The target was a plasmid stabilization protein from unclassified Alphaproteobacteria, possibly a single domain of it: MTVRVFASRLAKAETDEVEAFLEEHSPSAARRFVEAMARAYQLLSEHPDIGTMGDRPGTRRLVVGNYIVSYRRRGDNVEIFAVRDARRRDARF

The starting binder was a nanobody (VHH): QVQLQESGGGLVQAGDSLRLSCAASGRTFGLYAMGWFRQAPGKEREFVAASDGGTRYADSVKGRFTISRNNAKNTVYLQMNSLKPEDTAVYYCVAVRYPTRDTITEASGYDYWGQGTQVTVSS

Backbone model:
């Protein structure tokens, strides 16, 4: 059984920022990131509980390269609500 | 961030062929799925075809329509053969970076939409 996966407006913006940054500095890293995110979307549609528990009840995290995809279950859907650099946000600077 | 521009629509007779093109511009690297929806007057948008590494077609167009893609130009094509009056519609080019199997045939699965090109098939 699969579930629908979508990103919030803010998570889409964060993803766009990562893609733009990577493309500017390393087009090959940008392609790898996009490929990894595409696989992550499919994985979450098939296995929505695969991520580790997030900070708040009902949230989860999935590592995608150097980034953390934060998501939650919303009815029959998965909502990705954040895409953040694992090296910065997990360290809580 | 991605803009889609359709071309190739027009007025043709039943049995004719027509080729639609859609060029993507803007931030197009890593665009995984492109495809076509159509909307006839008074009807809901209907899936036609998608290219997402493989190809998918609506049952109503299988064997008559062929989707193809030039990734170097970020362009998708729809070759429409043996056109019927029932194919009359506005055809929309669609795209998304992160498709899933469940969403590829649904309008809600696509983030980017062109303005549409009219295809009219007369008897």
């Amino acid at each position: 059984m699969t579930v629908r996966v979508f990103a919030s407006r803010l998570a889409k913006a964060e993803t766009d920022e990562v893609e733009a940054f990577l493309e500017e500095h390393s087009p090959s890293a940008a392609r790898r990131f996009v490929e990894a995110m595409a696989r992550a979307y499919q994985l979450l549609s098939e296995h929505p509980d695969i991520g580790t528990m997030g900070d708040r009840p009902g949230t989860r995290r999935l590592v995608v390269g150097n980034y953390i995809v934060s998501y939650r279950r919303r009815g029959d859907n998965v909502e990705i609500f954040a895409v953040r650099d694992a090296r910065r946000r997990d360290a809580r600077f | 961030q991605v803009q889609l521009q359709e071309s190739g629509g027009g007025l043709v007779q039943a049995g004719d062929s027509l080729r639609l093109s859609c060029a993507a511009s803007g931030r197009t690297f890593g665009l995984y799925a492109m495809g076509w929806f159509r909307q006839a007057p008074g009807k809901e948008r209907e899936f036609v075809a998608a290219s997402d590494g493989g190809t998918r077609y609506a049952d109503s167009v299988k064997g008559r329509f062929t989707i193809s893609r030039n990734n170097a130009k970020n362009t998708v094509y729809l070759q429409m053969n043996s056109l019927k009056p029932e194919d009359t519609a506005v055809y929309y080019c669609v795209a998304v970076r992160y498709p899933t199997r469940d969403t590829i045939t649904e309008a809600s699965g696509y983030d980017y939409w062109g303005q549409g090109t009219q295809v009219t098939v007369s008897s």

The site was a mostly helical face of the target, together with its N-terminal segment. The binder's CDR1 lay by target Asp16, Glu19, Glu23 and Val34, while CDR3 reached across Met37 and Tyr41 to Thr2 and Arg4. Numbering is sequential along each chain, not by an antibody scheme. All structures and binding effects here were computed, not measured.

## Design 1: Asp111Glu

Binder Asp111, in CDR3, formed a salt bridge with target Lys12 and was lengthened to glutamate. As I read the prediction, Asp111Glu was a loss for binding, and it was dropped. The bridge survived, and binder Arg101 gained packing against target Gln42, so the contacts did not explain the loss.

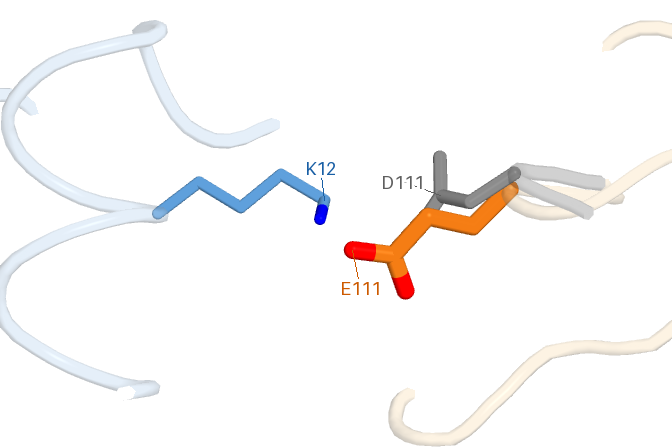
Binder Asp111Glu beside target Lys12, with the old side chain in gray, the new one in orange and the target residue in blue. Dashes in these pictures mark polar contacts in a single prediction; the text follows the consensus of the predictions, so the two can differ.

## Design 2: Glu106Arg

This mutation reversed the charge of binder Glu106, a CDR3 residue paired with target Arg4. The predicted effect on binding was negative, so the starting design stood. Arg106 found no stable partner, and binder Phe29 lost contact with target Glu23 and Ala30, although binder Arg101 gained a salt bridge to target Glu46. A positive charge near target Arg4 was probably unfavorable.

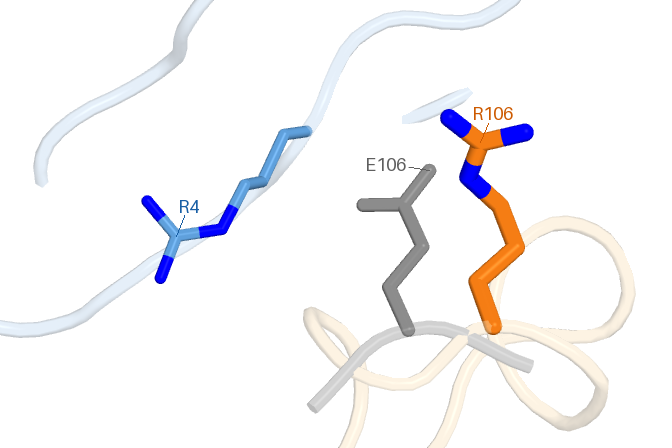
Binder Glu106Arg shown with target Arg4.

## Design 3: Thr100Ser and Glu106Asp

The binder's CDR3 was trimmed at Thr100, which rested against target Tyr41 and Ser45, and at Glu106, the partner of target Arg4. This binder was predicted to engage the target about as tightly as the best design so far, and was not adopted. Asp106 lost the salt bridge, but Ser100 hydrogen-bonded to the backbone of target Val5, and binder Pro99 settled against target Ala38 and Tyr41. Gains and losses may have cancelled.

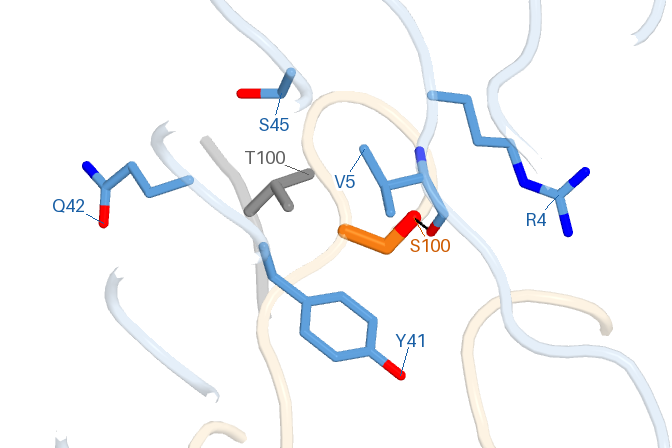
Binder Thr100Ser among target Arg4, Val5, Tyr41, Gln42 and Ser45.

## Design 4: Asp102Asn

Binder Asp102, in CDR3, hydrogen-bonded to target Thr2 and was exchanged for its neutral amide. The change increased predicted affinity and was carried forward. Asn102 bonded instead to the backbone of target Val3, and binder Thr103 came to lie against target Arg4. Unlike aspartate, asparagine can donate a hydrogen bond, which may suit this stretch of exposed backbone.

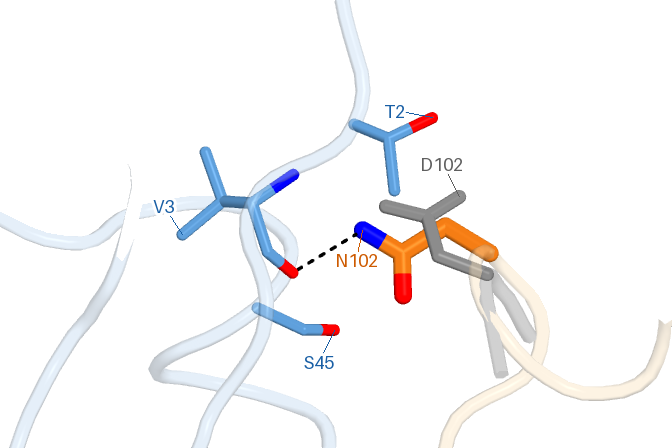
Binder Asp102Asn near target Thr2, Val3 and Ser45.

## Design 5: Tyr98Gly and Ser108Pro

In the binder's CDR3, Tyr98 became glycine and Ser108 became proline. The tyrosine had nestled among target Thr15, Val34, Met37, Ala38 and Tyr41 and hydrogen-bonded to Glu19; the serine had bonded to target Arg4. I took the pair as a large predicted loss for binding, and neither was kept. No reliable bound arrangement emerged. Removing the ring or altering the loop's flexibility could each have been responsible.

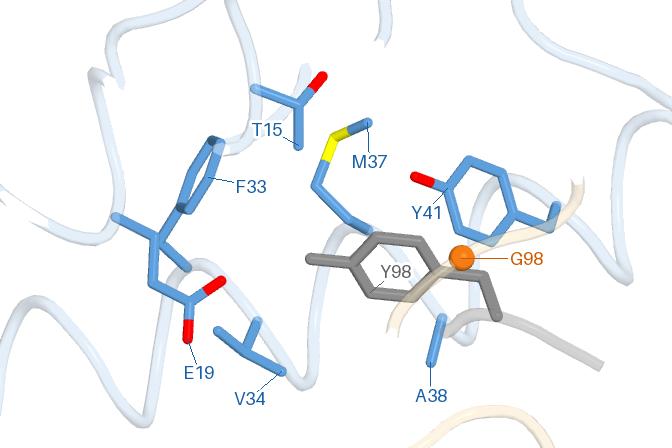
Binder Tyr98Gly with target Thr15, Glu19, Val34, Met37 and Tyr41.

## Design 6: Tyr98Pro

Binder Tyr98 alone was replaced, putting proline where the ring had lain between the target's helices. The computed effect on binding was negative, and tyrosine stayed. The binder docked differently, with Pro98 touching only target Val34 and Ala38. Proline probably covered too little of this surface, and it had no hydroxyl for target Glu19.

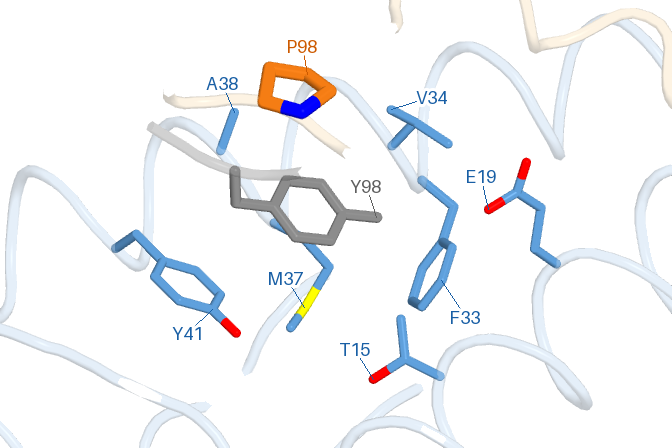
Binder Tyr98Pro with target Glu19, Val34, Ala38 and their neighbors.

## Design 7: Asn102Asp and Asp111Ser

Binder Asn102, bonded to the backbone of target Val3, reverted to aspartate, while Asp111, paired with target Lys12, became serine. This binder was expected to hold the target far less tightly than the best design so far, and was set aside. Asp102 returned to target Thr2, and Ser111 only grazed target Lys12. The reversion undid an earlier gain, and the missing salt bridge likely added to the cost, though Asp111Ser was not tested alone.

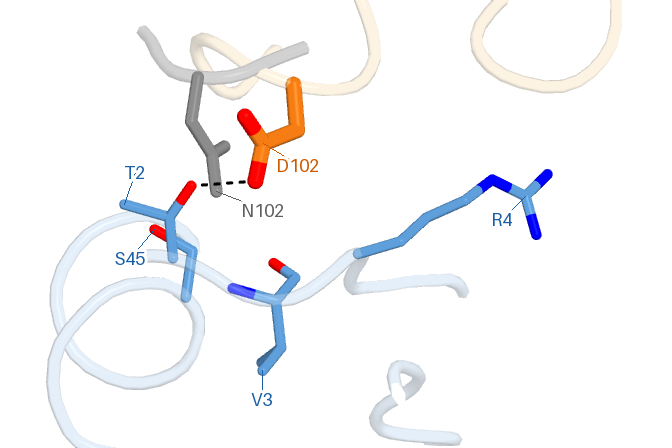
Binder Asn102Asp near target Thr2, Val3, Arg4 and Ser45.

## Design 8: Tyr98Ile

Isoleucine, hydrophobic and branched, replaced binder Tyr98, which spanned the target from Glu19 to Tyr41. The change sharply decreased predicted affinity and was not kept. The binder adopted another orientation, with Ile98 against target Lys12 and Thr15 and its backbone hydrogen-bonded to that lysine. Hydrophobicity alone apparently could not substitute for a long, flat ring with a polar tip.

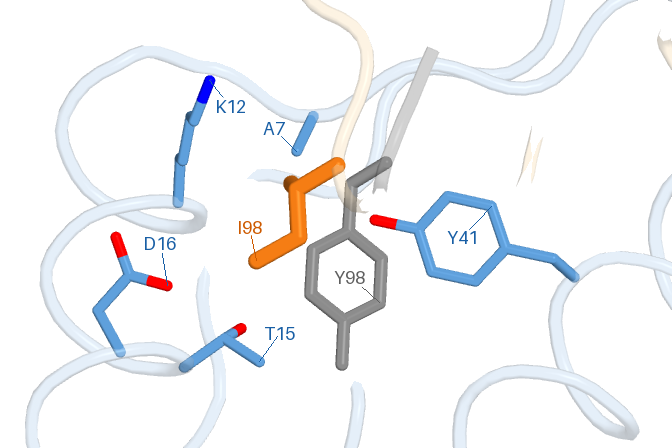
Binder Tyr98Ile, with the old binder laid onto the new pose, near target Lys12, Thr15 and Asp16.

## Design 9: Tyr32Asn and Ser108Asp

Binder Tyr32, in CDR1, had no lasting target contact and became asparagine; Ser108, hydrogen-bonded to target Arg4, became aspartate. To my eye the pair was a predicted gain for binding, and both joined Asn102 in the best design so far. Asp108 formed a salt bridge with target Arg4, Asn32 brushed target Val34 and Ala38, and binder Asn102 added a hydrogen bond to target Thr2. The charge pairing was a plausible contributor, but neither mutation was isolated.

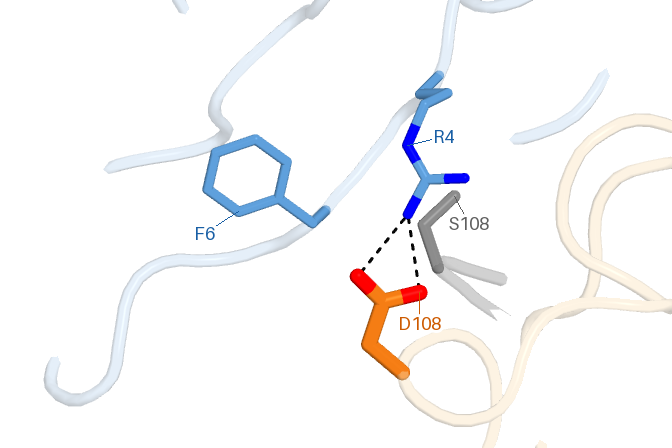
Binder Ser108Asp beside target Arg4 and Phe6.

## Design 10: Thr100His

Binder Thr100, lying against target Tyr41 and Ser45, was enlarged to histidine. The modelled effect on binding was strongly negative, so threonine remained. His100 touched target Arg4, Val5, Tyr41 and Gln42 and bonded to the Val5 backbone, contacts that did not account for the result. Perhaps the ring crowded a space suited to threonine or serine.

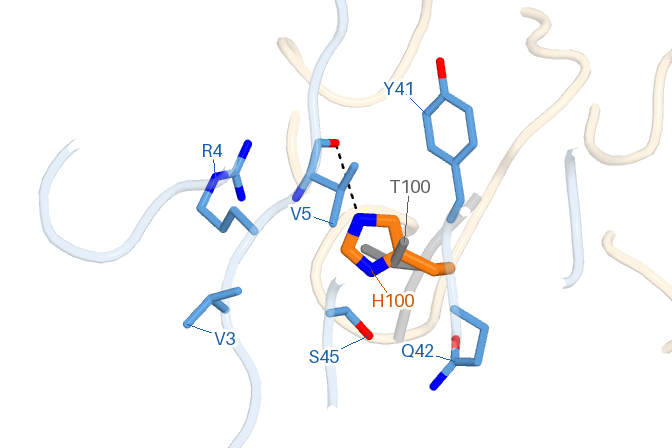
Binder Thr100His among target Arg4, Val5, Tyr41, Gln42 and Ser45.

## Design 11: Gly30Ser

Binder Gly30, in CDR1, scarcely reached target Val34 and was changed to serine. The resulting binder was predicted to engage the target more tightly than the best design so far, and took its place. Ser30 hydrogen-bonded to target Glu19 and packed against Val34. Binder Arg97 left target Val34 and gained a salt bridge to Asp16, while binder Arg101 packed against target Gln42. The small hydroxyl side chain may have organized the polar network around the target's acidic patch.

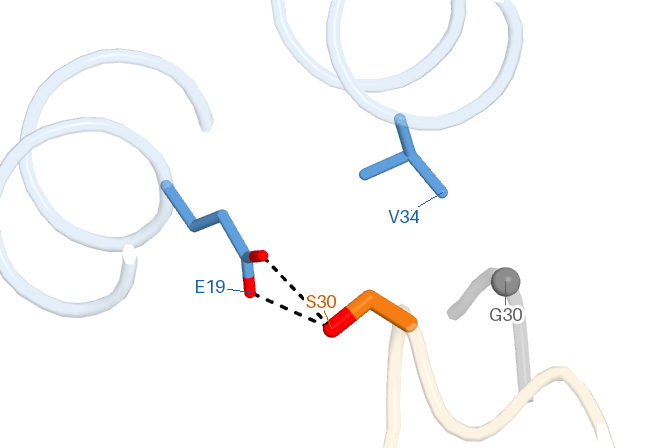
Binder Gly30Ser with target Glu19 and Val34.

## Design 12: Tyr98Phe and Arg101Ile

Phenylalanine replaced binder Tyr98, whose hydroxyl reached target Glu19, and isoleucine replaced CDR3 Arg101, which met target Gln42 through packing and a backbone hydrogen bond. Together they greatly decreased computed affinity and were discarded. Phe98 kept the ring's packing but lost the hydrogen bond, and Ile101 preserved the arginine's contacts. Binder Arg27 also lost its salt bridge to target Glu19. The missing hydroxyl was a reasonable suspect, but Arg101Ile could not be cleared.

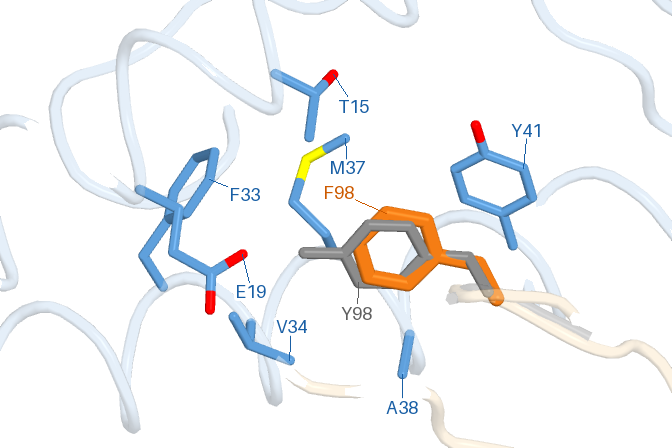
Binder Tyr98Phe with target Thr15, Glu19, Met37 and Tyr41.

## Design 13: Phe29His

Binder Phe29, in CDR1, rested on target Glu23, Ala30 and Val34 and was swapped for a smaller, polar ring. I read Phe29His as a large loss for predicted binding, and phenylalanine stayed. His29 hydrogen-bonded to target Glu23 but left Ala30 and Val34. The links from binder Ser30 to target Glu19 and from binder Arg97 to target Asp16 also disappeared. Phenylalanine's nonpolar packing probably helped seat CDR1.

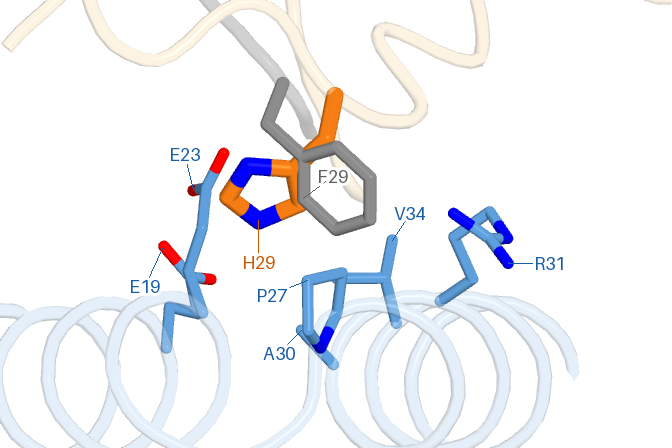
Binder Phe29His near target Glu19, Glu23, Ala30 and Val34.

## Design 14: Asn32Thr

Binder Asn32, in light contact with target Val34 and Ala38, became threonine. The predicted effect on binding was heavily negative, and asparagine was retained. Thr32 made the same faint contacts, which explained little. However, binder Ser30 lost its bond to target Glu19, and binder Arg97 moved from target Asp16 back to Val34, suggesting an indirect effect on nearby side chains.

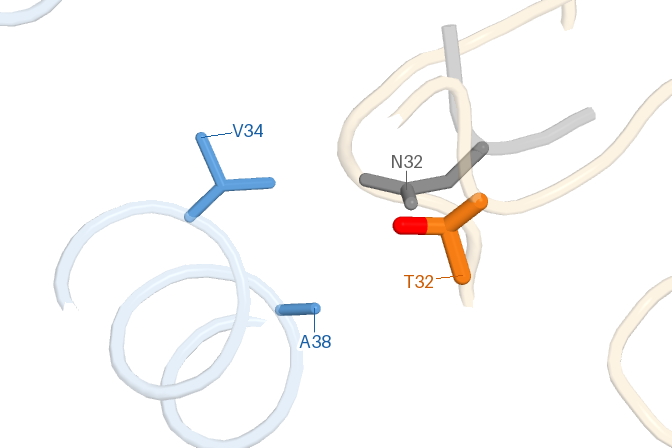
Binder Asn32Thr beside target Val34 and Ala38.

## Design 15: Tyr98Val

Valine replaced binder Tyr98 at its seat by target Glu19, Met37 and Tyr41. This binder was computed to engage the target far more weakly than the best design so far, and was dropped. It could not be placed on the target with confidence. Valine presumably lacked both the reach and the hydrogen bonding of tyrosine.

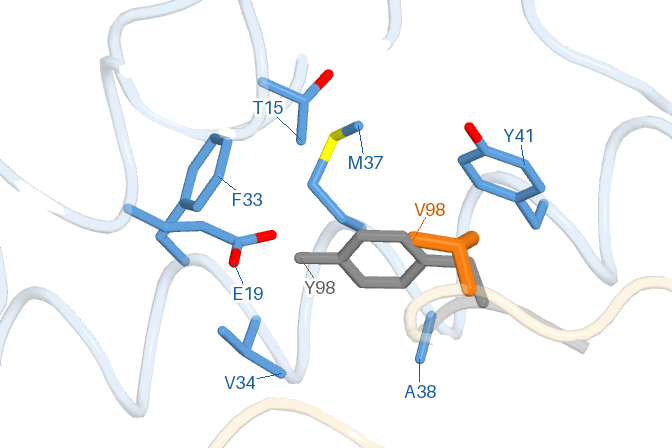
Binder Tyr98Val, laid onto the earlier design's pose, with target Glu19, Val34, Met37 and Tyr41.

## Design 16: Arg101Gly

Binder Arg101, which leaned on target Gln42 and bonded to it through the binder's backbone, was cut back to glycine. The change decreased predicted affinity and was not kept. The backbone bond persisted, but neither Gly101 nor binder Thr100 packed against target Gln42 any longer. Lost packing and a looser loop were the likely causes.

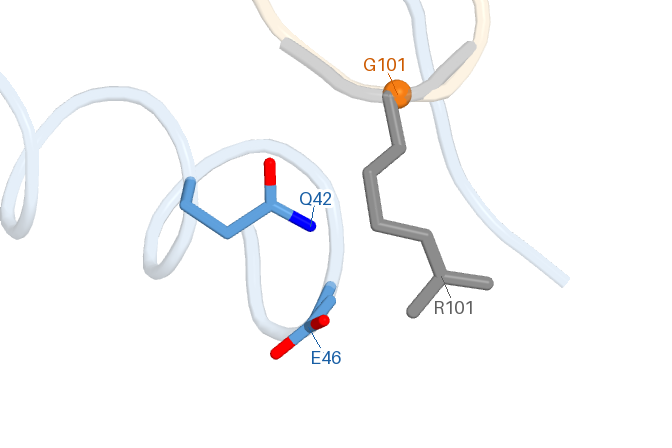
Binder Arg101Gly near target Gln42 and Glu46.

## The overall best design

Design 11, carrying Gly30Ser, Tyr32Asn, Asp102Asn and Ser108Asp, was the best overall and was predicted to bind far better than the start: QVQLQESGGGLVQAGDSLRLSCAASGRTFSLNAMGWFRQAPGKEREFVAASDGGTRYADSVKGRFTISRNNAKNTVYLQMNSLKPEDTAVYYCVAVRYPTRNTITEADGYDYWGQGTQVTVSS

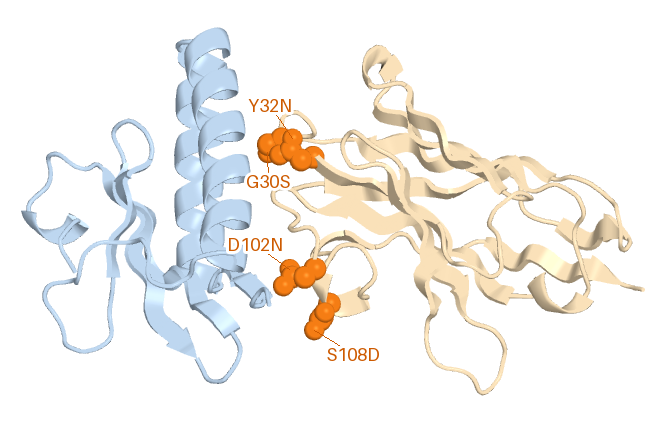
The whole final complex, with the target in pale blue, the binder in pale orange and the side chains that differ from the start as orange spheres.

## What the predictions favored

The predictions favored tyrosine at binder position 98, its ring against the target's helices and its hydroxyl on target Glu19. Around it they favored a nonpolar ring at binder 29, serine at 30 and asparagine over threonine at 32, with binder Arg27 and Arg97 meeting the acidic target residues Asp16 and Glu19.

Along the binder's CDR3, they favored a small side chain at 100, one able to pack against target Gln42 at 101, and a neutral amide at 102 for the target's N-terminal backbone. Acidic binder residues suited the target's basic ones: Glu106 and Asp108 faced target Arg4, and aspartate at 111 did better than glutamate opposite target Lys12.

They argued against replacing binder Tyr98, and against histidine at 29 or 100, glycine at 101 and positive charge at 106. A new hydrogen bond was no guarantee of better predicted binding, and the changes that helped placed small polar side chains around an intact aromatic core.